# Design review: a nanobody against prephenate dehydratase

Target, prephenate dehydratase from Pseudomonadota: MVLAKRNNSDEIKTVATHPAPQSLVAHQYDKIFANSNADAAVLCKAERADACITTLVAAKRYELNIVKKFGQVPMAFLLHSLKSAHHEAI

Starting nanobody, numbered sequentially along the chain: QVQLQESGGGLVQPGGSLTLSCAASGYTSSIFAMGWFRQAPGKENEGVAAIYSRNGFTTYADSVKGRFTISRDNAKDTVYLRMNSLKPEDTAIYYCASDSLRNKYPGEYDYWGQGTQVTVSS

In silico complex, binder last:
């Protein structure tokens, strides 16, 4: 899991995240909830949020800058992600 | 507060092309995203493509990448879906939808058109 942002964002105030990894968002930031990790990256790319919590794969797909890497994701998020695997970003 | 009107659906042979249009009216300055969704008989509604108002960023479902193109005309608040290389699997009712800038949960599109039928058959 990574914190990523656009090249053109100056200040982080809002962070897009799926609810499962939301604890990775520092408490000073406002959360914007996304339907998936890929959707969190889309919301960041589309300028709905200043940054996102997403996967490394999704961050690379949307050409976002990696600000921080968090390592292993909690098991609860993994189980939720498997249940939601058919949701597509649009 | 926002009204959406689709047009351009019809019957086409496999390998053919269609372009769908969606005209937005009402409080269109609130629009964050406009997207196309489709529903085939007996199946769930699925996202096809979206375009985002702030920077024109676009997304596509994997099943349509390279065949479909979403675009917009800023002057008319109109979004287009150009569909090439159509397959029978693309047969569905296509809905235009919009998501507002103030939506509490982005991705839950709050305004929907009536739908336009696309049928791909020999």
């Amino acid at each position: 899991m990574v914190l990523a942002k656009r090249n053109n964002s100056d200040e982080i105030k809002t962070v897009a995240t799926h609810p499962a990894p939301q604890s990775l968002v520092a408490h000073q930031y406002d959360k914007i909830f996304a339907n998936s990790n890929a959707d969190a990256a889309v919301l960041c790319k589309a300028e709905r949020a200043d940054a996102c919590i997403t996967t490394l794969v999704a961050a690379k797909r949307y050409e976002l800058n990696i600000v921080k890497k968090f390592g292993q994701v909690p098991m609860a998020f993994l189980l939720h992600s498997l249940k939601s695997a058919h949701h597509e970003a649009i | 507060q926002v009204q959406l009107q689709e047009s351009g659906g019809g019957l086409v042979q496999p390998g053919g092309s269609l372009t769908l249009s969606c005209a937005a009216s009402g409080y269109t300055s609130s629009i964050f995203a406009m997207g196309w969704f489709r529903q085939a008989p007996g199946k769930e509604n699925e996202g096809v493509a979206a375009i985002y108002s702030r920077n024109g960023f676009t997304t596509y479902a994997d099943s349509v990448k390279g065949r479909f193109t979403i675009s917009r005309d800023n002057a008319k608040d109109t979004v287009y879906l150009r569909m090439n290389s159509l397959k029978p699997e693309d047969t569905a009712i296509y809905y235009c939808a919009s998501d507002s800038l103030r939506n509490k949960y982005p991705g839950e599109y709050d305004y929907w058109g009536q739908g336009t039928q696309v049928t791909v058959s020999s």

None of these binders was made or tested, and all structures and binding effects are predictions.

## 1. F32->Y and L101->R

Binder F32, in CDR1, rested against target L43, A46 and R48, while L101, in CDR3, hydrogen-bonded to target R48 through its backbone. With F32->Y and L101->R, the complex was predicted to be less stable, so the starting design remained the incumbent.

R101 kept the backbone bond, but Y32 lost contact with target A46, and binder R54 lost its bond to the target E47 backbone. Either the added hydroxyl or the positive charge near target R48 may have shifted the fit.

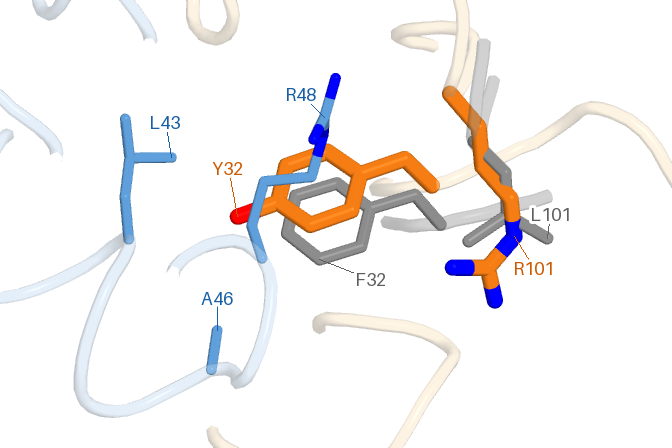
F32->Y and L101->R beside target L43, A46 and R48, with old side chains gray, new ones orange and target residues blue. The close-ups each come from a single predicted structure, whose polar contacts are dashed; the text counts only contacts that most of the models share.

## 2. N55->S and Y105->M

Binder N55, in CDR2, lay against target A46 and E47 and hydrogen-bonded to E47 and the K45 backbone. Y105, in CDR3, contacted target F33. With N55->S and Y105->M, the binder appeared in the prediction to bind far less tightly.

No reliable pose emerged. Serine may be too short to make asparagine's bonds, though that change was not isolated.

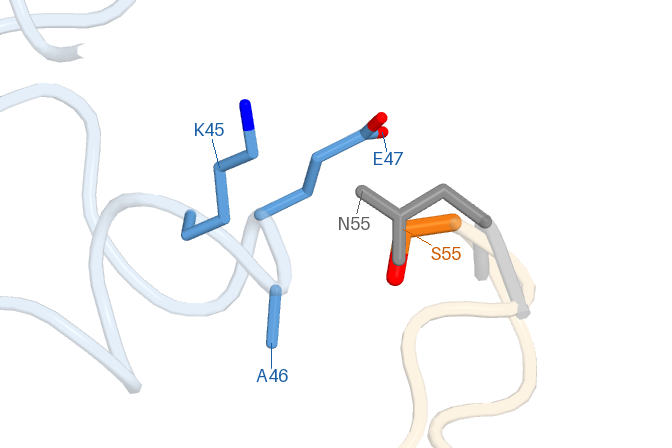
N55->S beside target K45, A46 and E47.

## 3. F32->L and N103->K

F32->L removed the ring beside target L43, A46 and R48, and N103->K replaced a CDR3 residue whose backbone bonded to R48. Judged against the incumbent, this variant's predicted hold was far looser.

Its placement was uncertain, so repulsion between the lysine and target R48 is only one possibility.

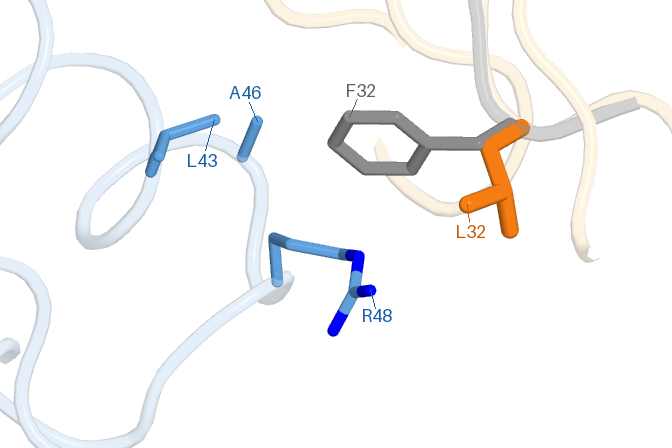
F32->L overlaid on the incumbent's pose, with target L43, A46 and R48.

## 4. A50->D and Y52->M

In CDR2, A50 touched target I90, and Y52 covered V42 and A46 on a target helix. The predicted affinity conferred by A50->D and Y52->M trailed the incumbent's by a wide margin.

The binder found no dependable position. A charge beside a nonpolar contact and the loss of a broad ring could each have been costly.

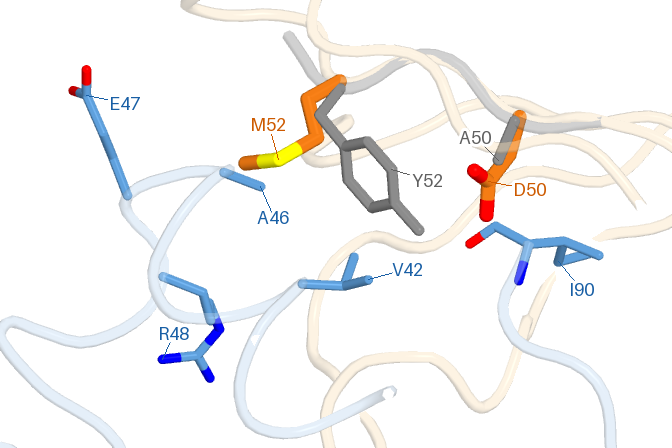
A50->D and Y52->M overlaid on the incumbent's pose, with target V42, A46 and I90.

## 5. N55->E and G107->N

Binder N55 bonded to target K45 and E47, whereas G107, in CDR3, only grazed target N35. Once the binder acquired N55->E and G107->N, the modelled complex was much less stable.

Its contacts could not be trusted. Glutamate lacks asparagine's hydrogen-bond donor and could repel target E47, but losing glycine's flexibility may also have mattered.

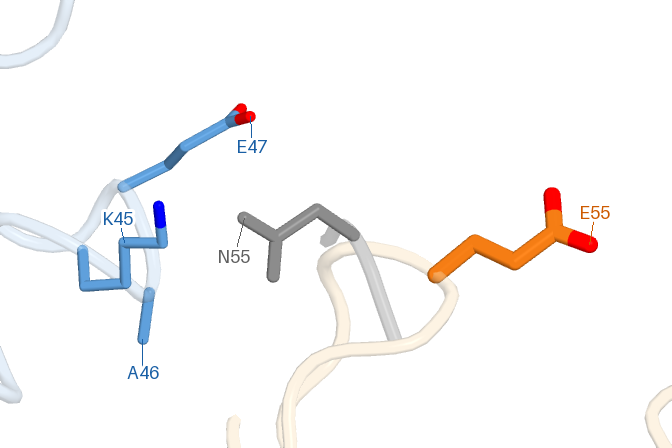
N55->E overlaid on the incumbent's pose, with target K45, A46 and E47.

## 6. F32->L and Y105->F

F32->L shrank the side chain against target L43, A46 and R48, and Y105->F removed the hydroxyl from the ring on target F33. With both, the binder was predicted to bind far less tightly.

No convincing arrangement was found, leaving the cost of these conservative changes unexplained.

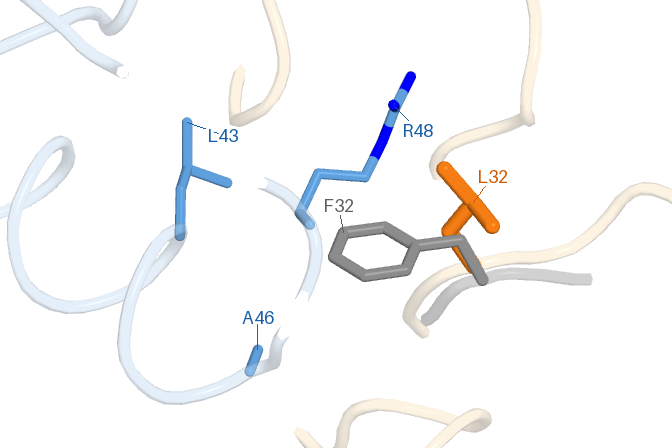
F32->L beside target L43, A46 and R48.

## 7. L101->F and P106->I

In CDR3, the L101 backbone bonded to target R48, and P106 nestled against target I32, L43 and R48. Compared with the incumbent, the variant carrying L101->F and P106->I had a looser predicted hold.

F101 kept its bond and also leaned on target R48. I106 retained target L43 and used its backbone to bond to target N35 and the F33 backbone. However, it gave up the packing with I32 and R48, and binder N103 lost its bond to R48. Those losses may have outweighed the gains.

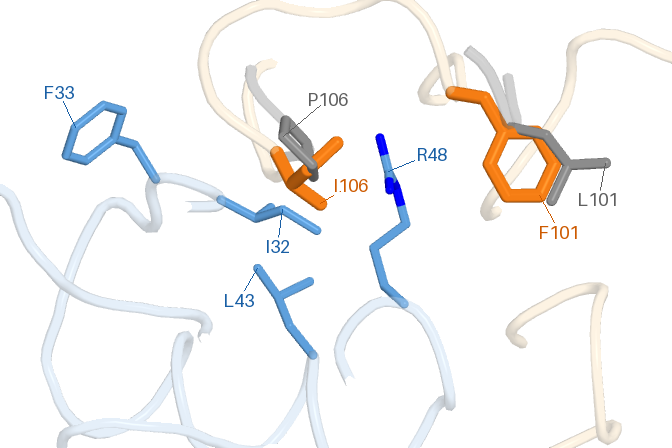
L101->F and P106->I beside target I32, F33, L43 and R48.

## 8. F32->V and G107->L

Binder F32 met target L43, A46 and R48, and G107 brushed target N35. The computed affinity with F32->V and G107->L fell far short of the incumbent's.

The pose was unresolved. Leucine may have crowded the loop where glycine had fitted, but the valine's share is unknown.

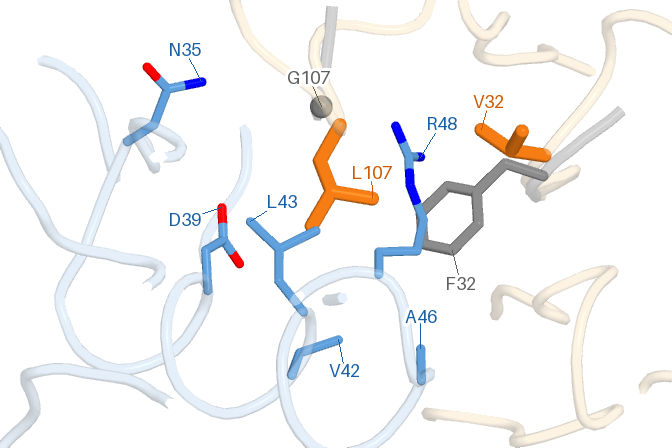
F32->V and G107->L beside target N35, L43, A46 and R48.

## 9. F32->S and Y105->T

F32->S and Y105->T put small polar residues in place of two rings, the first on target L43, A46 and R48 and the second on target F33. The resulting complex was predicted to be far less stable.

It had no trustworthy geometry. Removing both rings may have left this design with too little nonpolar contact.

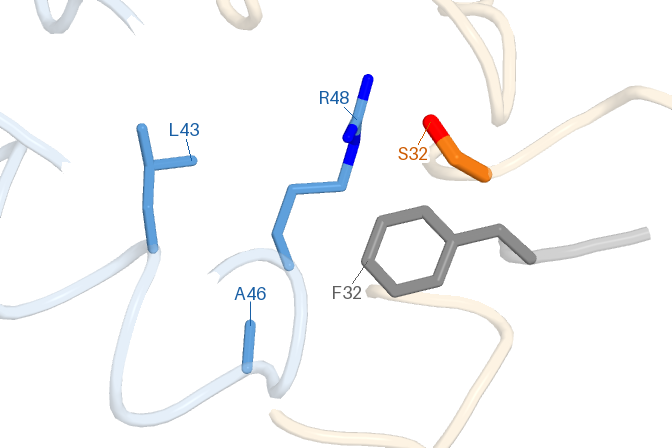
F32->S beside target L43, A46 and R48.

## 10. N103->S and P106->A

The binder's N103 backbone bonded to target R48, and P106 sat against target I32, L43 and R48. With N103->S and P106->A, the modelled binder appeared to bind more tightly, and it became the incumbent.

S103 only skimmed target I32 and R48, while A106 kept target L43 and formed a backbone-to-backbone hydrogen bond with F33. The binder's G107 backbone gained a bond to target N35, and L101 exchanged its bond to target R48 for packing.

Unlike proline, alanine has a backbone NH to offer the target strand. Isoleucine had also bonded to F33, so alanine's smaller size or the different accompanying change probably mattered too.

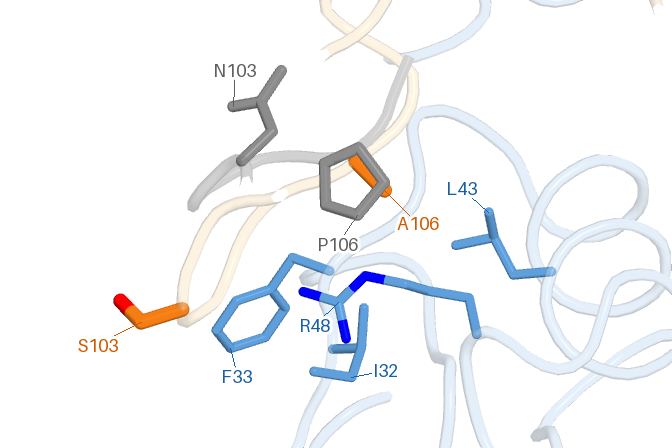
N103->S and P106->A beside target I32, F33, L43 and R48.

## 11. R54->H and N55->R

In CDR2, R54 touched target E47 and bonded to its backbone, while N55 engaged target K45, A46 and E47. Against the new incumbent, the predicted hold with R54->H and N55->R was far looser.

The binder could not be placed reliably. Although arginine complements target E47 in charge, it may be too long for asparagine's site.

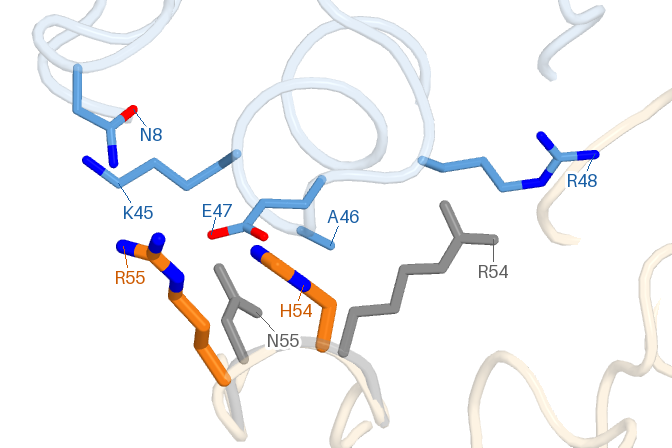
R54->H and N55->R overlaid on the incumbent's pose, with target K45, A46 and E47.

## 12. F32->S and E108->H

Binder F32 still lay on target L43, A46 and R48, and E108, in CDR3, hardly reached target N35. The predicted affinity conferred by F32->S and E108->H exceeded the incumbent's, and both changes were carried forward.

S32 just grazed target R48, and H108 made no consistent contact. The backbones of binder S100 and L101 gained bonds to target R48, while R54 and N55 lost theirs to target E47.

A smaller residue 32 may have let CDR3 settle around R48. Since F32->S was also in variant 9, its effect probably depended on the surrounding sequence, and E108->H may have contributed.

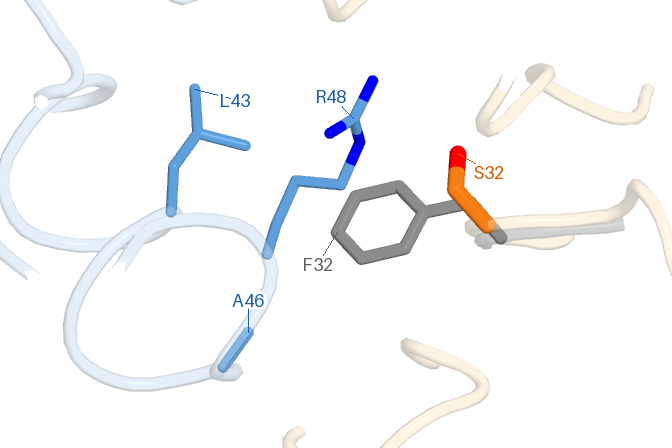
F32->S beside target L43, A46 and R48.

## 13. N55->M and H108->T

Binder N55 still bonded to the target K45 backbone and touched A46 and E47, while H108 had no lasting partner. On acquiring N55->M and H108->T, the binder was expected to form a much less stable complex.

No credible pose resulted. Methionine cannot donate asparagine's side-chain hydrogen bond, making it the likelier cause.

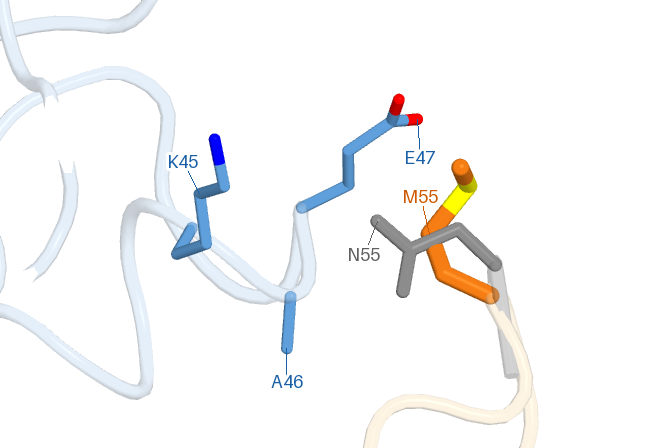
N55->M beside target K45, A46 and E47.

## 14. Y52->F and S103->Y

Binder Y52 covered target V42 and A46, and the S103 backbone now bonded to target R48. With Y52->F and S103->Y, predicted binding was far weaker.

The arrangement was too uncertain to show whether the missing hydroxyl at 52 or the added bulk at 103 was responsible.

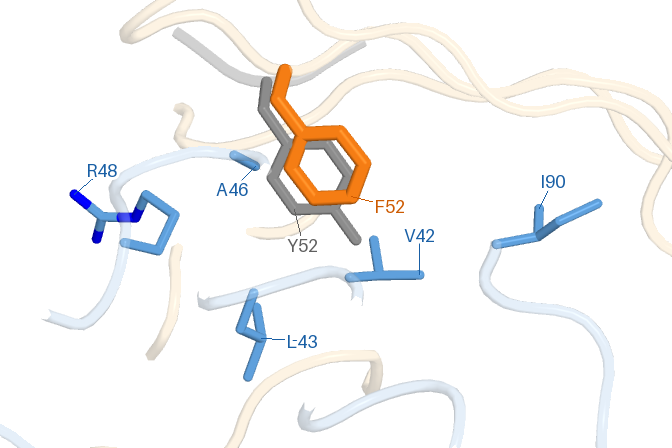
Y52->F beside target V42, L43, A46 and R48.

## 15. L101->N and Y105->M

Binder L101 held target R48 through packing and a backbone bond, and Y105 rested on target F33. Judged against the incumbent, the predicted hold with L101->N and Y105->M was about the same, and neither change was kept.

M105 preserved the contact with target F33, suggesting that a flexible nonpolar chain can replace the ring and pointing to N55->S as the problem in variant 2. N101 scarcely touched target R48, and binder S100 lost its bond there, apparently at little net cost.

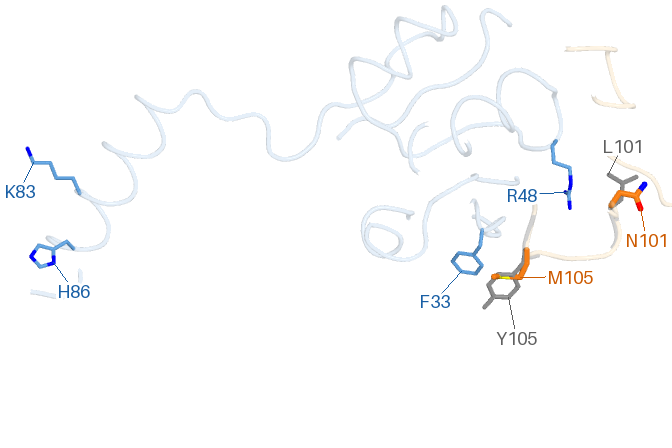
L101->N and Y105->M beside target F33 and R48.

## 16. N55->T and G107->D

Binder N55 met target K45, A46 and E47, while G107 again only brushed target N35. The computed affinity with N55->T and G107->D lagged far behind the incumbent's.

No pose was well supported. Threonine may not reach the target K45 backbone, and aspartate may have strained the loop.

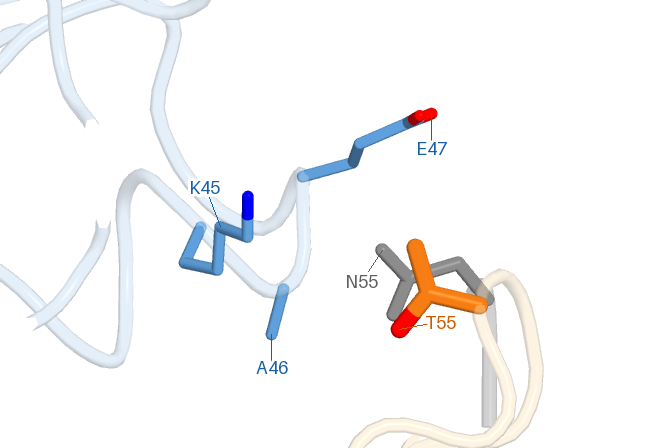
N55->T beside target K45, A46 and E47.

## 17. A106->V and G107->P

Binder A106 paired with the target F33 backbone and touched L43, while G107 lay at the edge of target N35. With A106->V and G107->P, the complex was predicted to be far less stable, so the incumbent stood.

The contacts were indeterminate. A branched residue followed by a rigid proline may have disrupted pairing with the target strand.

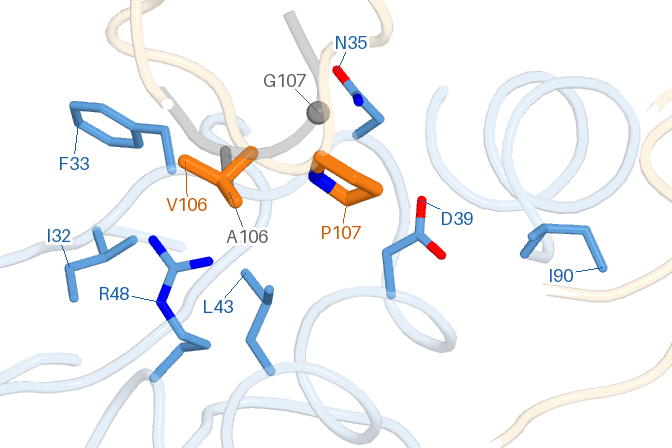
A106->V and G107->P beside target F33, N35 and L43.

## What the target wants from a binder

The best design was variant 12, carrying F32->S, N103->S, P106->A and E108->H. It was predicted to bind far better than the start, with moderate confidence in its interface.

Final sequence: QVQLQESGGGLVQPGGSLTLSCAASGYTSSISAMGWFRQAPGKENEGVAAIYSRNGFTTYADSVKGRFTISRDNAKDTVYLRMNSLKPEDTAIYYCASDSLRSKYAGHYDYWGQGTQVTVSS

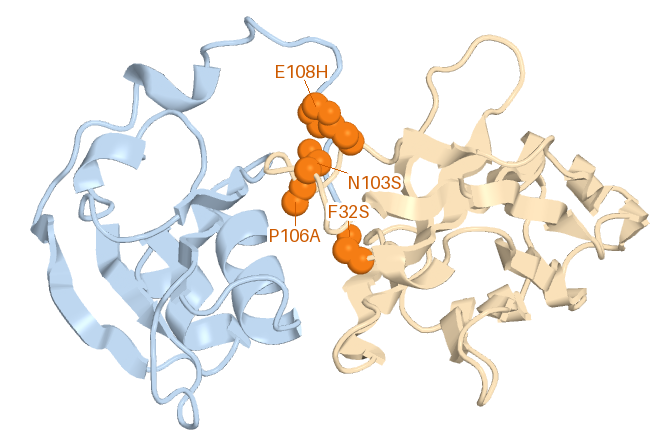
The final complex, with the target pale blue, the binder pale orange and side chains that differ from the start as orange spheres.

The predictions favor aromatic CDR2 residues against the target helix: Y52 on target V42 and A46, and F57, which was never varied, on target V42, K45, A46 and Y62. They also favor asparagine at binder position 55, bonded to the target K45 backbone. Every variant replacing it fared far worse, although each carried a second change.

In CDR3, the favored contacts came largely from the backbone, with S100, L101 and S103 bonding to target R48, and K104 and A106 pairing with target F33. This arrangement appeared to suit small residues at binder positions 103 and 106, a sizeable hydrophobic group at 105 and, in the altered CDR3's presence, serine at 32. With the caveat that all changes came in pairs, the predictions argue against replacing binder Y52, N55 or G107, putting a charge at 50, or adding bulk at 103 or 106.